The target is the self-protective colicin-like immunity protein from Bacteroidales.

Target sequence: MASLDELIRQDEEENQQELAFIRSQIPADMKEFFSDSDILYIMDAIVDYYYSSGILEGDDEEVDIDMEKVADYVCKQAKKDNVGTFDPQDVFFIVQADLDYQEQNL

Starting nanobody, numbered sequentially along the chain: QLQLVESGGGLVQAGGSLRLSCTASGSTQLMGWFRQGPGKEREFVAYIDTLLGRKYYADSVKGRFTISRDNAKNTLYLQMNSLKSEDTAVYYCAAWPPESKKMIKVWGKGTRVTVSS

In silico complex, binder last:
């Protein structure tokens, strides 16, 4: 089987591709306020919300994504993890860019 | 639209190993495996986030099953080791592509795994 390390490295390259897309979509003044590691953390926290909220485990064929709830969750987690204090309105733009990226790659 | 095709199911002796594959027609971030045993409801087995490689497992398979993905081939894997008769089921690949601010659940057709004693 292919090594686990090789599969993980492929994921890192895709992370950088999404990171670049997000940076291209957010307002210019926000680019200065969020480091690459901040955006990568936010991308991970978005996924953590999906798993922790239980929306993936239901029987529903469709589940609404409430971007404000996602942004609020991310901000709470960032504070809890001592990553930073983010403005939910700024994080909302990043959540929107993340969703736009995911929809483009279908 | 996104399509998922599973393969790799079969008959295996208890204690054995098997690797399932799921090929996706396109890229999506959230993918996972479910299974449905005889007379049982479909249940969660494992999720993977293809972005950061975070993996989540049902308690019943932790330490025995490994989920992974080859993003270049749009292929999801489930390596199943130390198989038990309780693992006998039809295994389904699932994905949750976003569309218009919604998660749309997509299922594969399933692949059968039979574990004999």
């Amino acid at each position: 089987m292919a090594s686990l390390d090789e599969l993980i490295r492929q994921d890192e390259e895709e992370n950088q591709q999404e990171l670049a897309f997000i940076r291209s979509q957010i307002p210019a003044d926000m680019k200065e306020f969020f480091s690459d590691s901040d955006i990568l953390y936010i991308m991970d926290a978005i996924v953590d919300y999906y798993y922790s909220s239980g929306i993936l485990e239901g029987d529903d064929e469709e589940v609404d994504i409430d971007m404000e709830k996602v942004a609020d969750y991310v901000c709470k987690q960032a504070k809890k993890d001592n990553v930073g204090t983010f403005d939910p309105q700024d994080v909302f733009f990043i959540v929107q860019a993340d969703l736009d990226y995911q929809e483009q790659n279908l | 639209q996104l399509q998922l095709v599973e393969s790799g199911g079969g008959l295996v002796q208890a204690g054995g190993s098997l690797r399932l594959s799921c090929t996706a027609s396109g890229s999506t971030q959230l993918m996972g495996w479910f299974r449905q045993g005889p007379g049982k409801e479909r249940e969660f087995v494992a999720y993977i986030d293809t972005l950061l490689g975070r993996k989540y497992y049902a308690d019943s398979v932790k330490g025995r099953f490994t989920i992974s993905r080859d993003n270049a081939k749009n292929t999801l894997y489930l390596q199943m080791n130390s198989l038990k008769s309780e693992d006998t089921a039809v295994y389904y690949c699932a994905a949750w592509p976003p569309e218009s601010k919604k998660m749309i659940k997509v299922w594969g057709k399933g692949t059968r795994v039979t574990v004999s004693s």

All structures and binding effects described here, however plausible, are computed rather than measured.

The first trial mutates the binder's Leu30 to Ile and Leu52 to Gly. It ranks about level with the starting design, which is retained. Ile30 rests against target Tyr50 and Leu56, and Gly52 grazes target Asp11. The starting design cannot be placed reliably on the target, so there are no earlier contacts to compare.

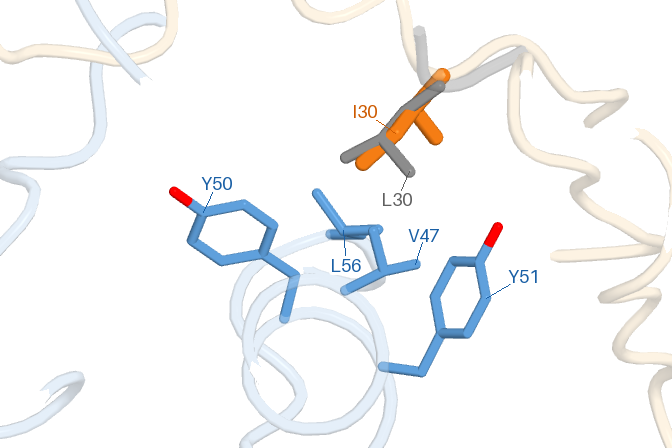
Leu30 to Ile near target Tyr50 and Leu56, with the old side chain gray, the new one orange and target residues blue. Only one of the repeated predictions is pictured each time, with dashes for its possible hydrogen bonds; the text follows the consensus of the predictions, so the two can differ.

Mutating Thr50 to Leu, Tyr56 to Trp and Lys105 to Gln also leaves the ranking about unchanged, and the set is dropped. The binding position is uncertain both before and after, so no contacts explain the result.

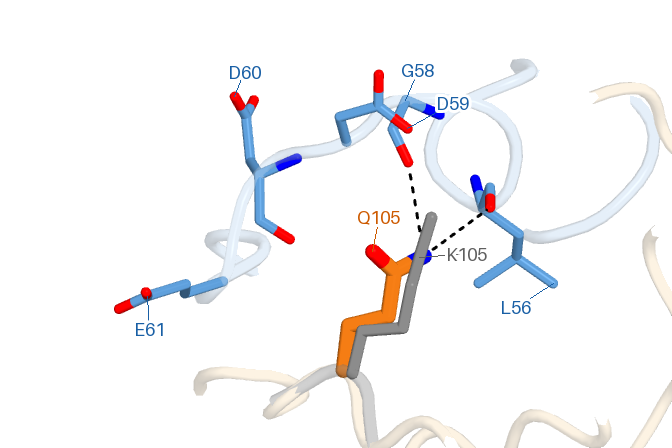
Lys105 to Gln beside target Gly58, Asp59, Asp60 and Glu61.

With Gln29 to Tyr, Thr50 to Asn and Gly53 to Arg, predicted binding is far stronger, and this becomes the best design so far. The binder now has a defined position, with Tyr29 lying against target Val47, Tyr50 and Gln102. Asn50 and Arg53 only brush target Asp11 and Asp44, respectively. An aromatic ring plausibly suits the partly hydrophobic patch, and a positive charge the acidic target, but no mutation can be credited alone.

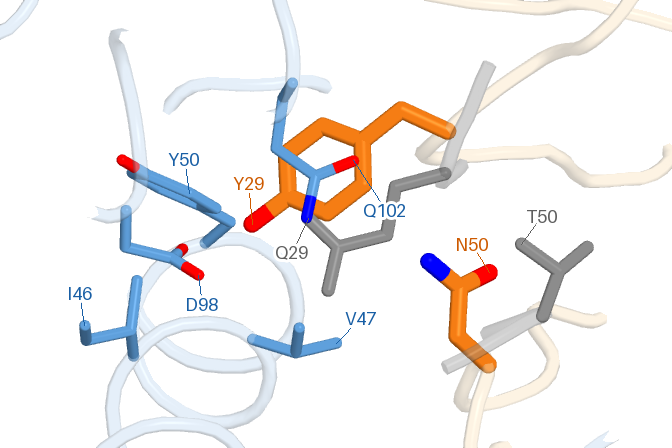
Gln29 to Tyr and Thr50 to Asn, with target Val47, Tyr50 and Gln102.

The next trial changes Tyr29 to Thr and Tyr47 to His, and ranks far worse than the best design so far. The binder's Tyr29 had met target Val47, Tyr50 and Gln102, and its Tyr47 had met target Tyr51. No dependable binding position remains, perhaps because both replacements offer less hydrophobic surface.

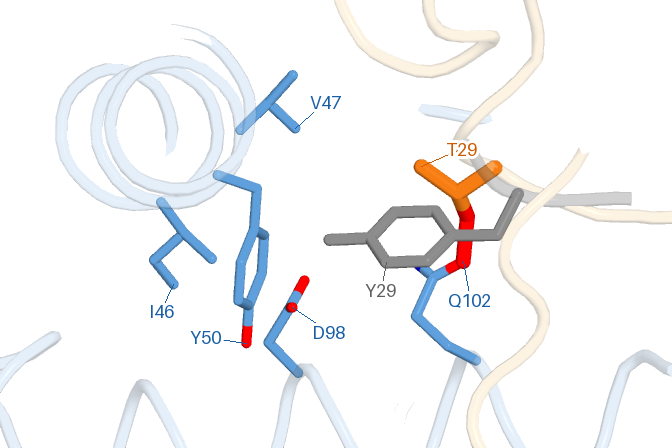
Tyr29 to Thr near target Val47, Tyr50 and Gln102.

Combining Tyr47 to Arg, Asp49 to Trp and Glu99 to Val is predicted to be severely damaging, and the complex is no longer well defined. The binder gives up the Tyr47 ring that lay on target Tyr51. Asp49 had only skimmed target Val47 and Tyr51, and Glu99 target Glu103. The lost ring or crowding by tryptophan could be responsible.

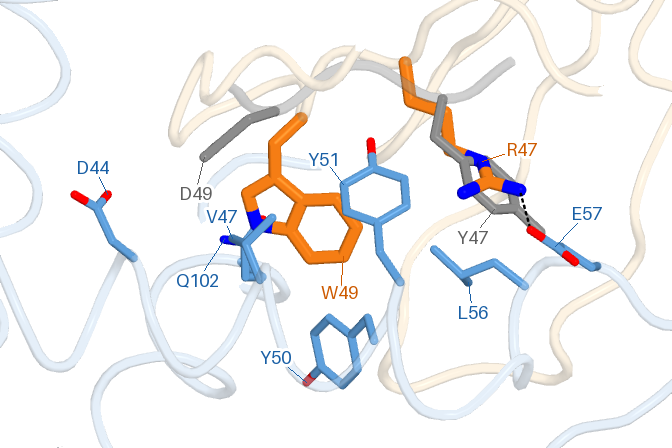
Tyr47 to Arg and Asp49 to Trp, with target Val47, Tyr51 and Leu56.

A design carrying Tyr47 to Val, Pro98 to Arg and Lys101 to Gln scores far below the best design so far. Besides the contact of Tyr47 with target Tyr51, the parent has Pro98 against target Leu99, Gln102, Glu103 and Leu106. Its Lys101 touches target Met67 and makes backbone hydrogen bonds to target Ile65 and Glu103. The mutant cannot be placed reliably, so which disturbance matters is unclear.

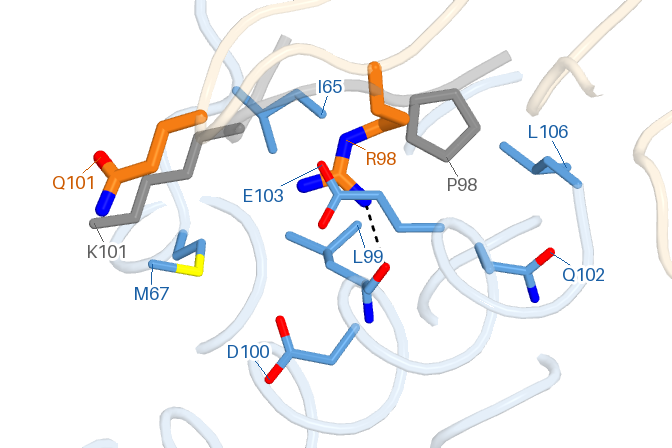
Lys101 to Gln and Pro98 to Arg, with target Ile65, Met67, Leu99 and Glu103.

The modelled interaction gets weaker with Lys101 to Trp, Lys102 to Ser and Met103 to Leu. Backbone pairing with target Val63 and Ile65 survives, and Trp101 adds packing against target Gln96 and Leu99 and a hydrogen bond to target Asp100. However, Ser102 replaces salt bridges to target Glu62 and Asp64 with hydrogen bonds, and Leu103 lacks methionine's contact with target Tyr50. These losses may outweigh what the ring adds.

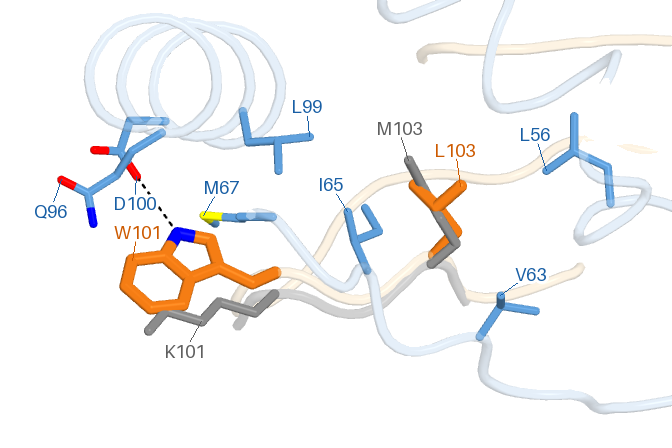
Lys101 to Trp and Met103 to Leu, with target Val63, Ile65, Met67 and Asp100.

Ser100 to Arg, made alone, ranks worse. The backbone hydrogen bond to target Glu103 persists, but arginine gains no salt bridge. Elsewhere, binder Leu30 loses contact with target Tyr51, and binder Tyr77 with target Met1, suggesting that the larger side chain shifts the fit.

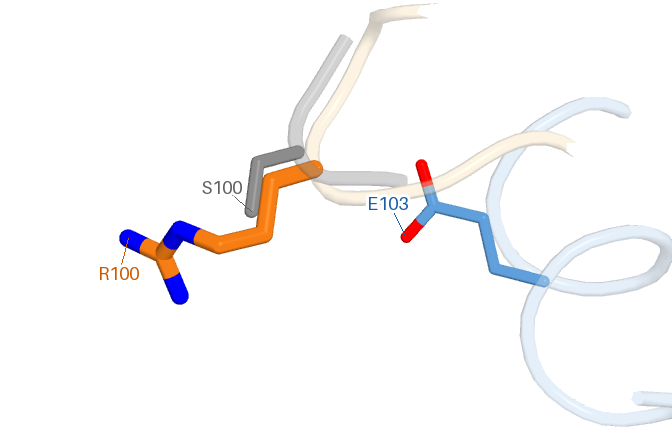
Ser100 to Arg beside target Glu103.

Predicted binding is far weaker after Ile48 to Tyr, Asn50 to Met and Ser100 to Thr. Ile48 and Ser100 had hydrogen bonded through their backbones to target Tyr51 and Glu103, respectively, while Asn50 had scarcely reached target Asp11. The new side chains may disturb the local backbone, but the mutant's placement is too uncertain to tell.

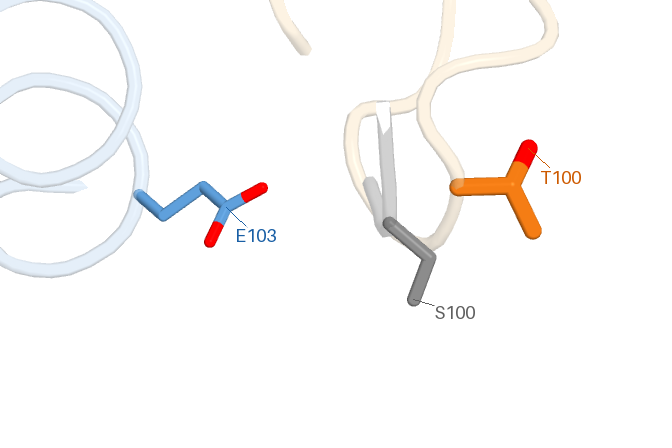
Ser100 to Thr beside target Glu103.

Together, Tyr29 to Val, Arg54 to Ile and Lys105 to Arg score far below the best design so far and leave no trustworthy binding position. Valine removes the ring that met target Val47, Tyr50 and Gln102, and isoleucine cannot form Arg54's salt bridges to target Asp44 and Asp48. Both seem likelier causes than the conservative replacement of Lys105, which had bonded to the backbone of target Gly58 and Glu61, though the effects are not separated.

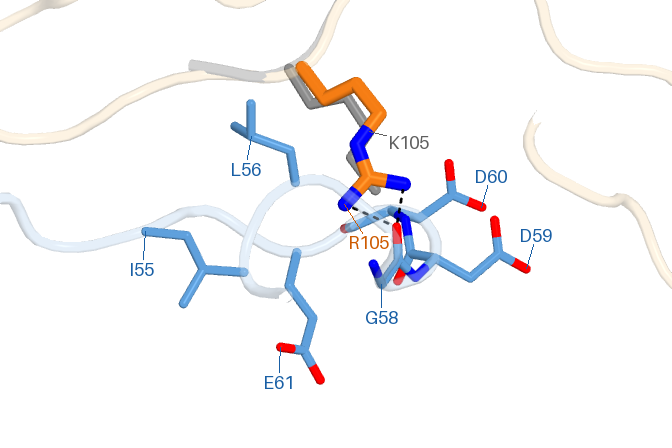
Lys105 to Arg near target Gly58, Asp60 and Glu61.

The single mutation Tyr56 to Val is predicted to be damaging. Valine still touches target Tyr51 but has no hydroxyl to hydrogen bond with target Asp48, and binder Tyr77 also loses contact with target Met1. Tyrosine probably suits this site because it supplies packing and a polar tip together.

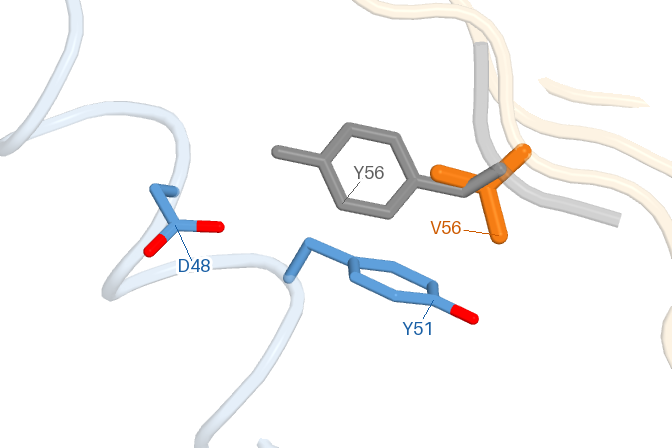
Tyr56 to Val with target Asp48 and Tyr51.

Leu52 to Ile is predicted to be tolerated, ranking about the same, and is not carried forward. Leucine lies against target Leu7 and Asp11, whereas isoleucine makes no consistent contact. This packing therefore appears to contribute little.

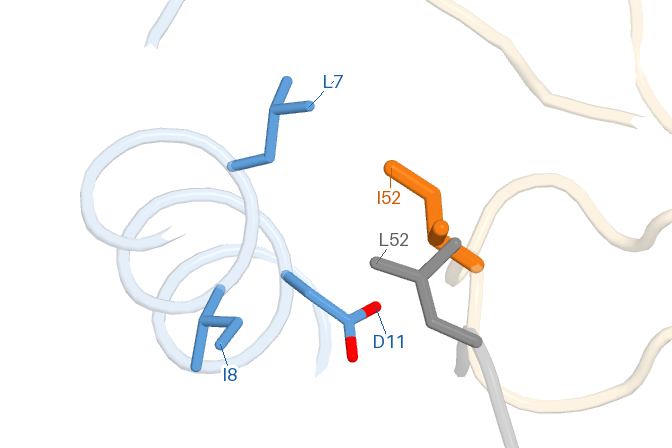
Leu52 to Ile near target Leu7, Ile8 and Asp11.

With Thr28 to Ser, Tyr29 to Asn and Tyr56 to Glu, the modelled interaction gets much weaker. Ser28 loses a marginal contact with target Leu106, and Asn29 keeps target Gln102 but not Val47 or Tyr50. Glu56 still meets target Tyr51 but loses the bond to target Asp48, which may repel it. The salt bridge from binder Arg54 to target Asp44 also disappears. New contacts from binder Ser27 to target Asn105 and binder Tyr47 to target Glu57 evidently do not compensate.

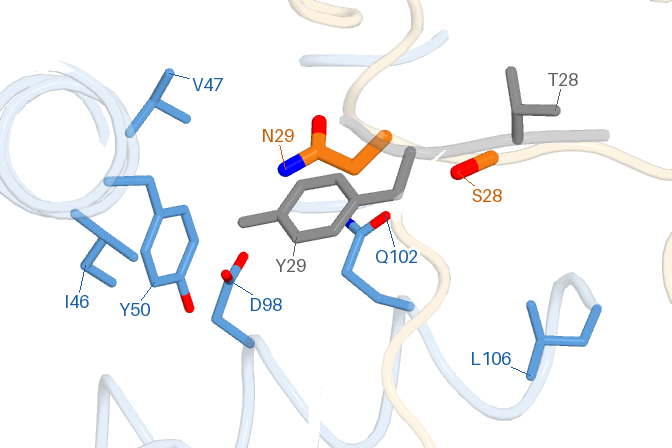
Tyr29 to Asn and Thr28 to Ser, with target Val47, Tyr50, Gln102 and Leu106.

Pairing Asp49 to Ala with Lys101 to Tyr ranks better, and both mutations enter the best design so far. Ala49 settles against target Val47, which aspartate had hardly touched, and removes a negative charge facing an acidic partner. Tyr101 keeps the backbone bond to target Ile65 and the contact with target Met67. It loses the bond to target Glu103 but spreads over target Gln96, Leu99 and Asp100, hydrogen bonding to the last. Either mutation, or both, could explain the gain.

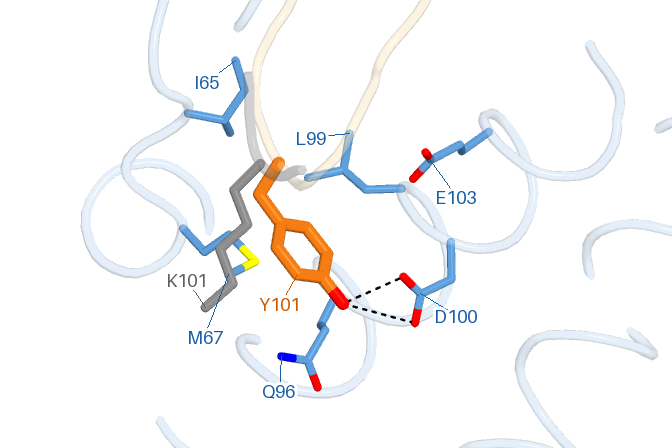
Lys101 to Tyr among target Ile65, Met67, Gln96, Leu99 and Asp100.

Ile104 to Lys scores level with the best design so far and is not kept. Both side chains lie against target Glu62, and lysine forms no salt bridge there. Added contacts from binder Arg53 to target Asp11 and binder Lys102 to target Glu62 bring no evident benefit.

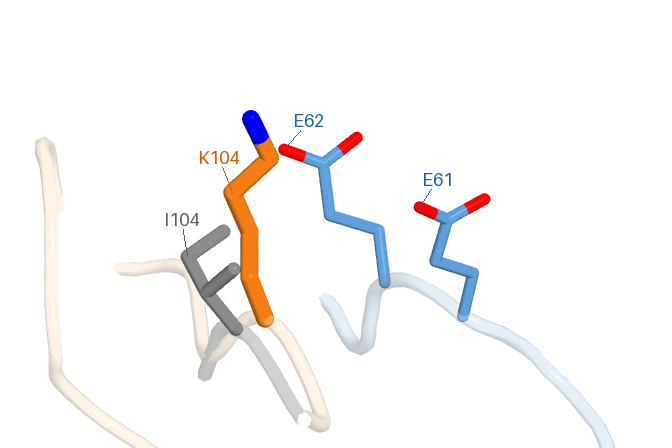
Ile104 to Lys beside target Glu61 and Glu62.

Predicted binding is weaker with Tyr47 to Thr and Tyr56 to Asn. Binder Tyr47 had covered target Tyr51 and Leu56, while threonine only grazes Tyr51. Asn56 keeps target Tyr51 but loses its hold on target Asp48. Elsewhere, contacts are gained with target Ile8 and Glu62 and lost with target Asp100 and Leu106. The shorter side chains seem unable to span what the tyrosines reach.

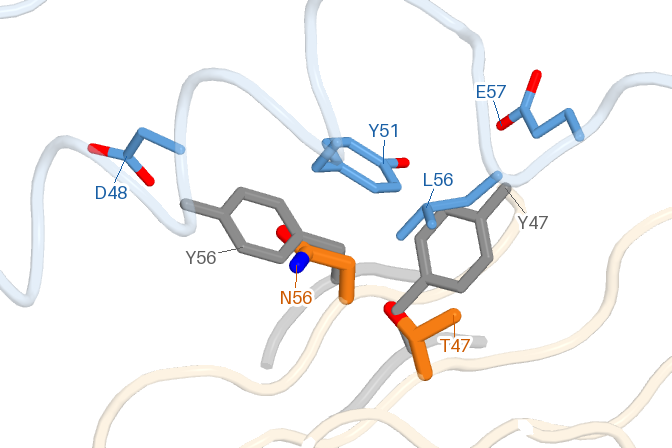
Tyr56 to Asn and Tyr47 to Thr, with target Asp48, Tyr51 and Leu56.

Pro97 to Asn is predicted to be advantageous and is carried forward. Both residues rest against target Leu106, and binder Pro98 loses its own contact with that leucine, so the contacts do not explain the gain. Removing a proline may let the loop adopt a more favorable shape.

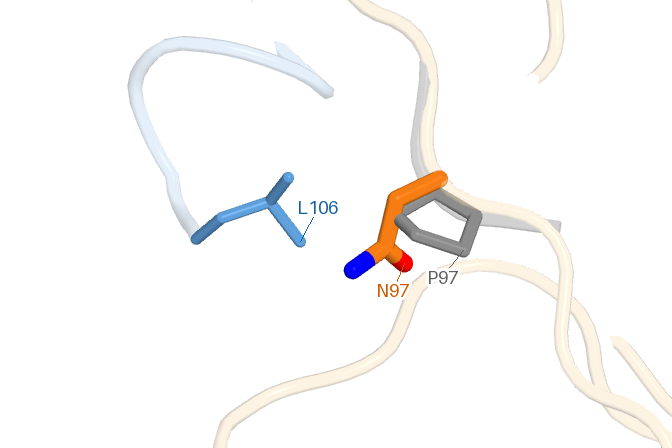
Pro97 to Asn beside target Leu106.

Mutating Arg53 to Gly and Pro98 to Ala gives a design that ranks worse. In the best design so far, Arg53 forms salt bridges with target Asp11 and Asp44, and glycine removes both. Pro98 sits against target Gln102 and Glu103, while alanine only brushes these and target Leu99 and Leu106. Lost charge pairing and looser packing may both contribute.

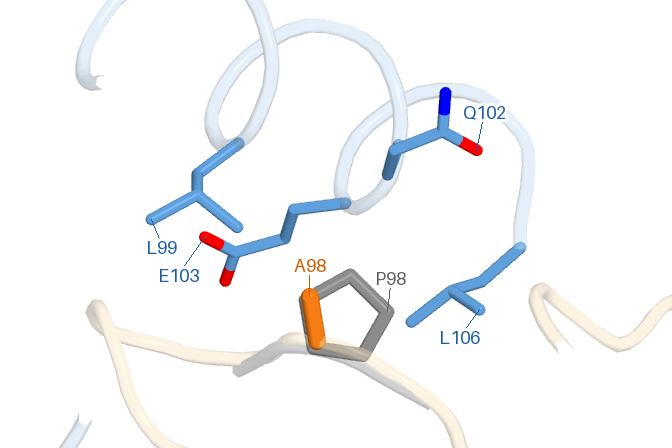
Pro98 to Ala near target Leu99, Gln102, Glu103 and Leu106.

The overall best design carries Gln29 to Tyr, Asp49 to Ala, Thr50 to Asn, Gly53 to Arg, Pro97 to Asn and Lys101 to Tyr. It ranks far better than the start, and its interface is predicted with confidence.

Final sequence: QLQLVESGGGLVQAGGSLRLSCTASGSTYLMGWFRQGPGKEREFVAYIANLLRRKYYADSVKGRFTISRDNAKNTLYLQMNSLKSEDTAVYYCAAWNPESYKMIKVWGKGTRVTVSS

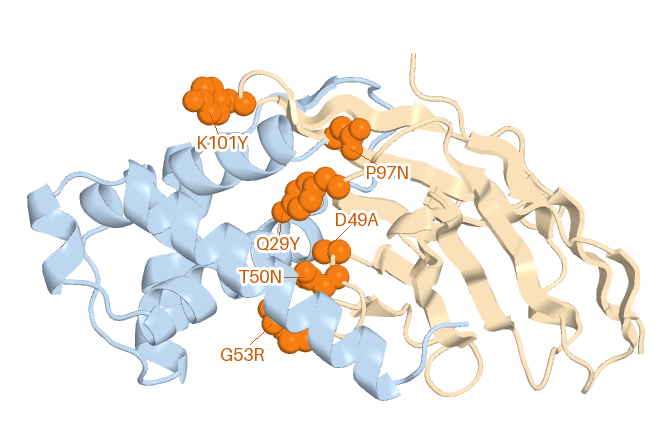
The whole final complex, with the target pale blue, the binder pale orange and side chains that differ from the start as orange spheres.

The predictions favor a binder that covers target Val47, Tyr50, Tyr51 and Leu56 with aromatic side chains, here tyrosines at binder positions 29, 47 and 56. Every trial replacing one of these in a well-placed design ranks worse, although only Tyr56, which also bonds to target Asp48, is tested alone. Beside this patch, the favored design has arginines at 53 and 54 to pair with target Asp11 and Asp44, and a small, uncharged residue at 49.

The models also favor a long binder loop whose backbone at 101, 103 and 105 pairs with target Ile65, Val63 and Glu61. In the best version, Tyr101 reaches target Met67, Leu99 and Asp100, Lys102 pairs with target Glu62, Met103 meets target Tyr50, and Pro98 lies on target Gln102 and Glu103. Support for these side chains comes from combined mutations, whereas the preference for asparagine over proline at 97 is isolated. Binder positions 52 and 104 tolerate the replacements tried.

The predictions argue against shrinking the interface tyrosines, removing salt-bridging residues or placing an acidic side chain near target Asp48. They also do not reward positive charge for its own sake: without a salt bridge, arginine at binder position 100 ranks worse and lysine at 104 brings no gain.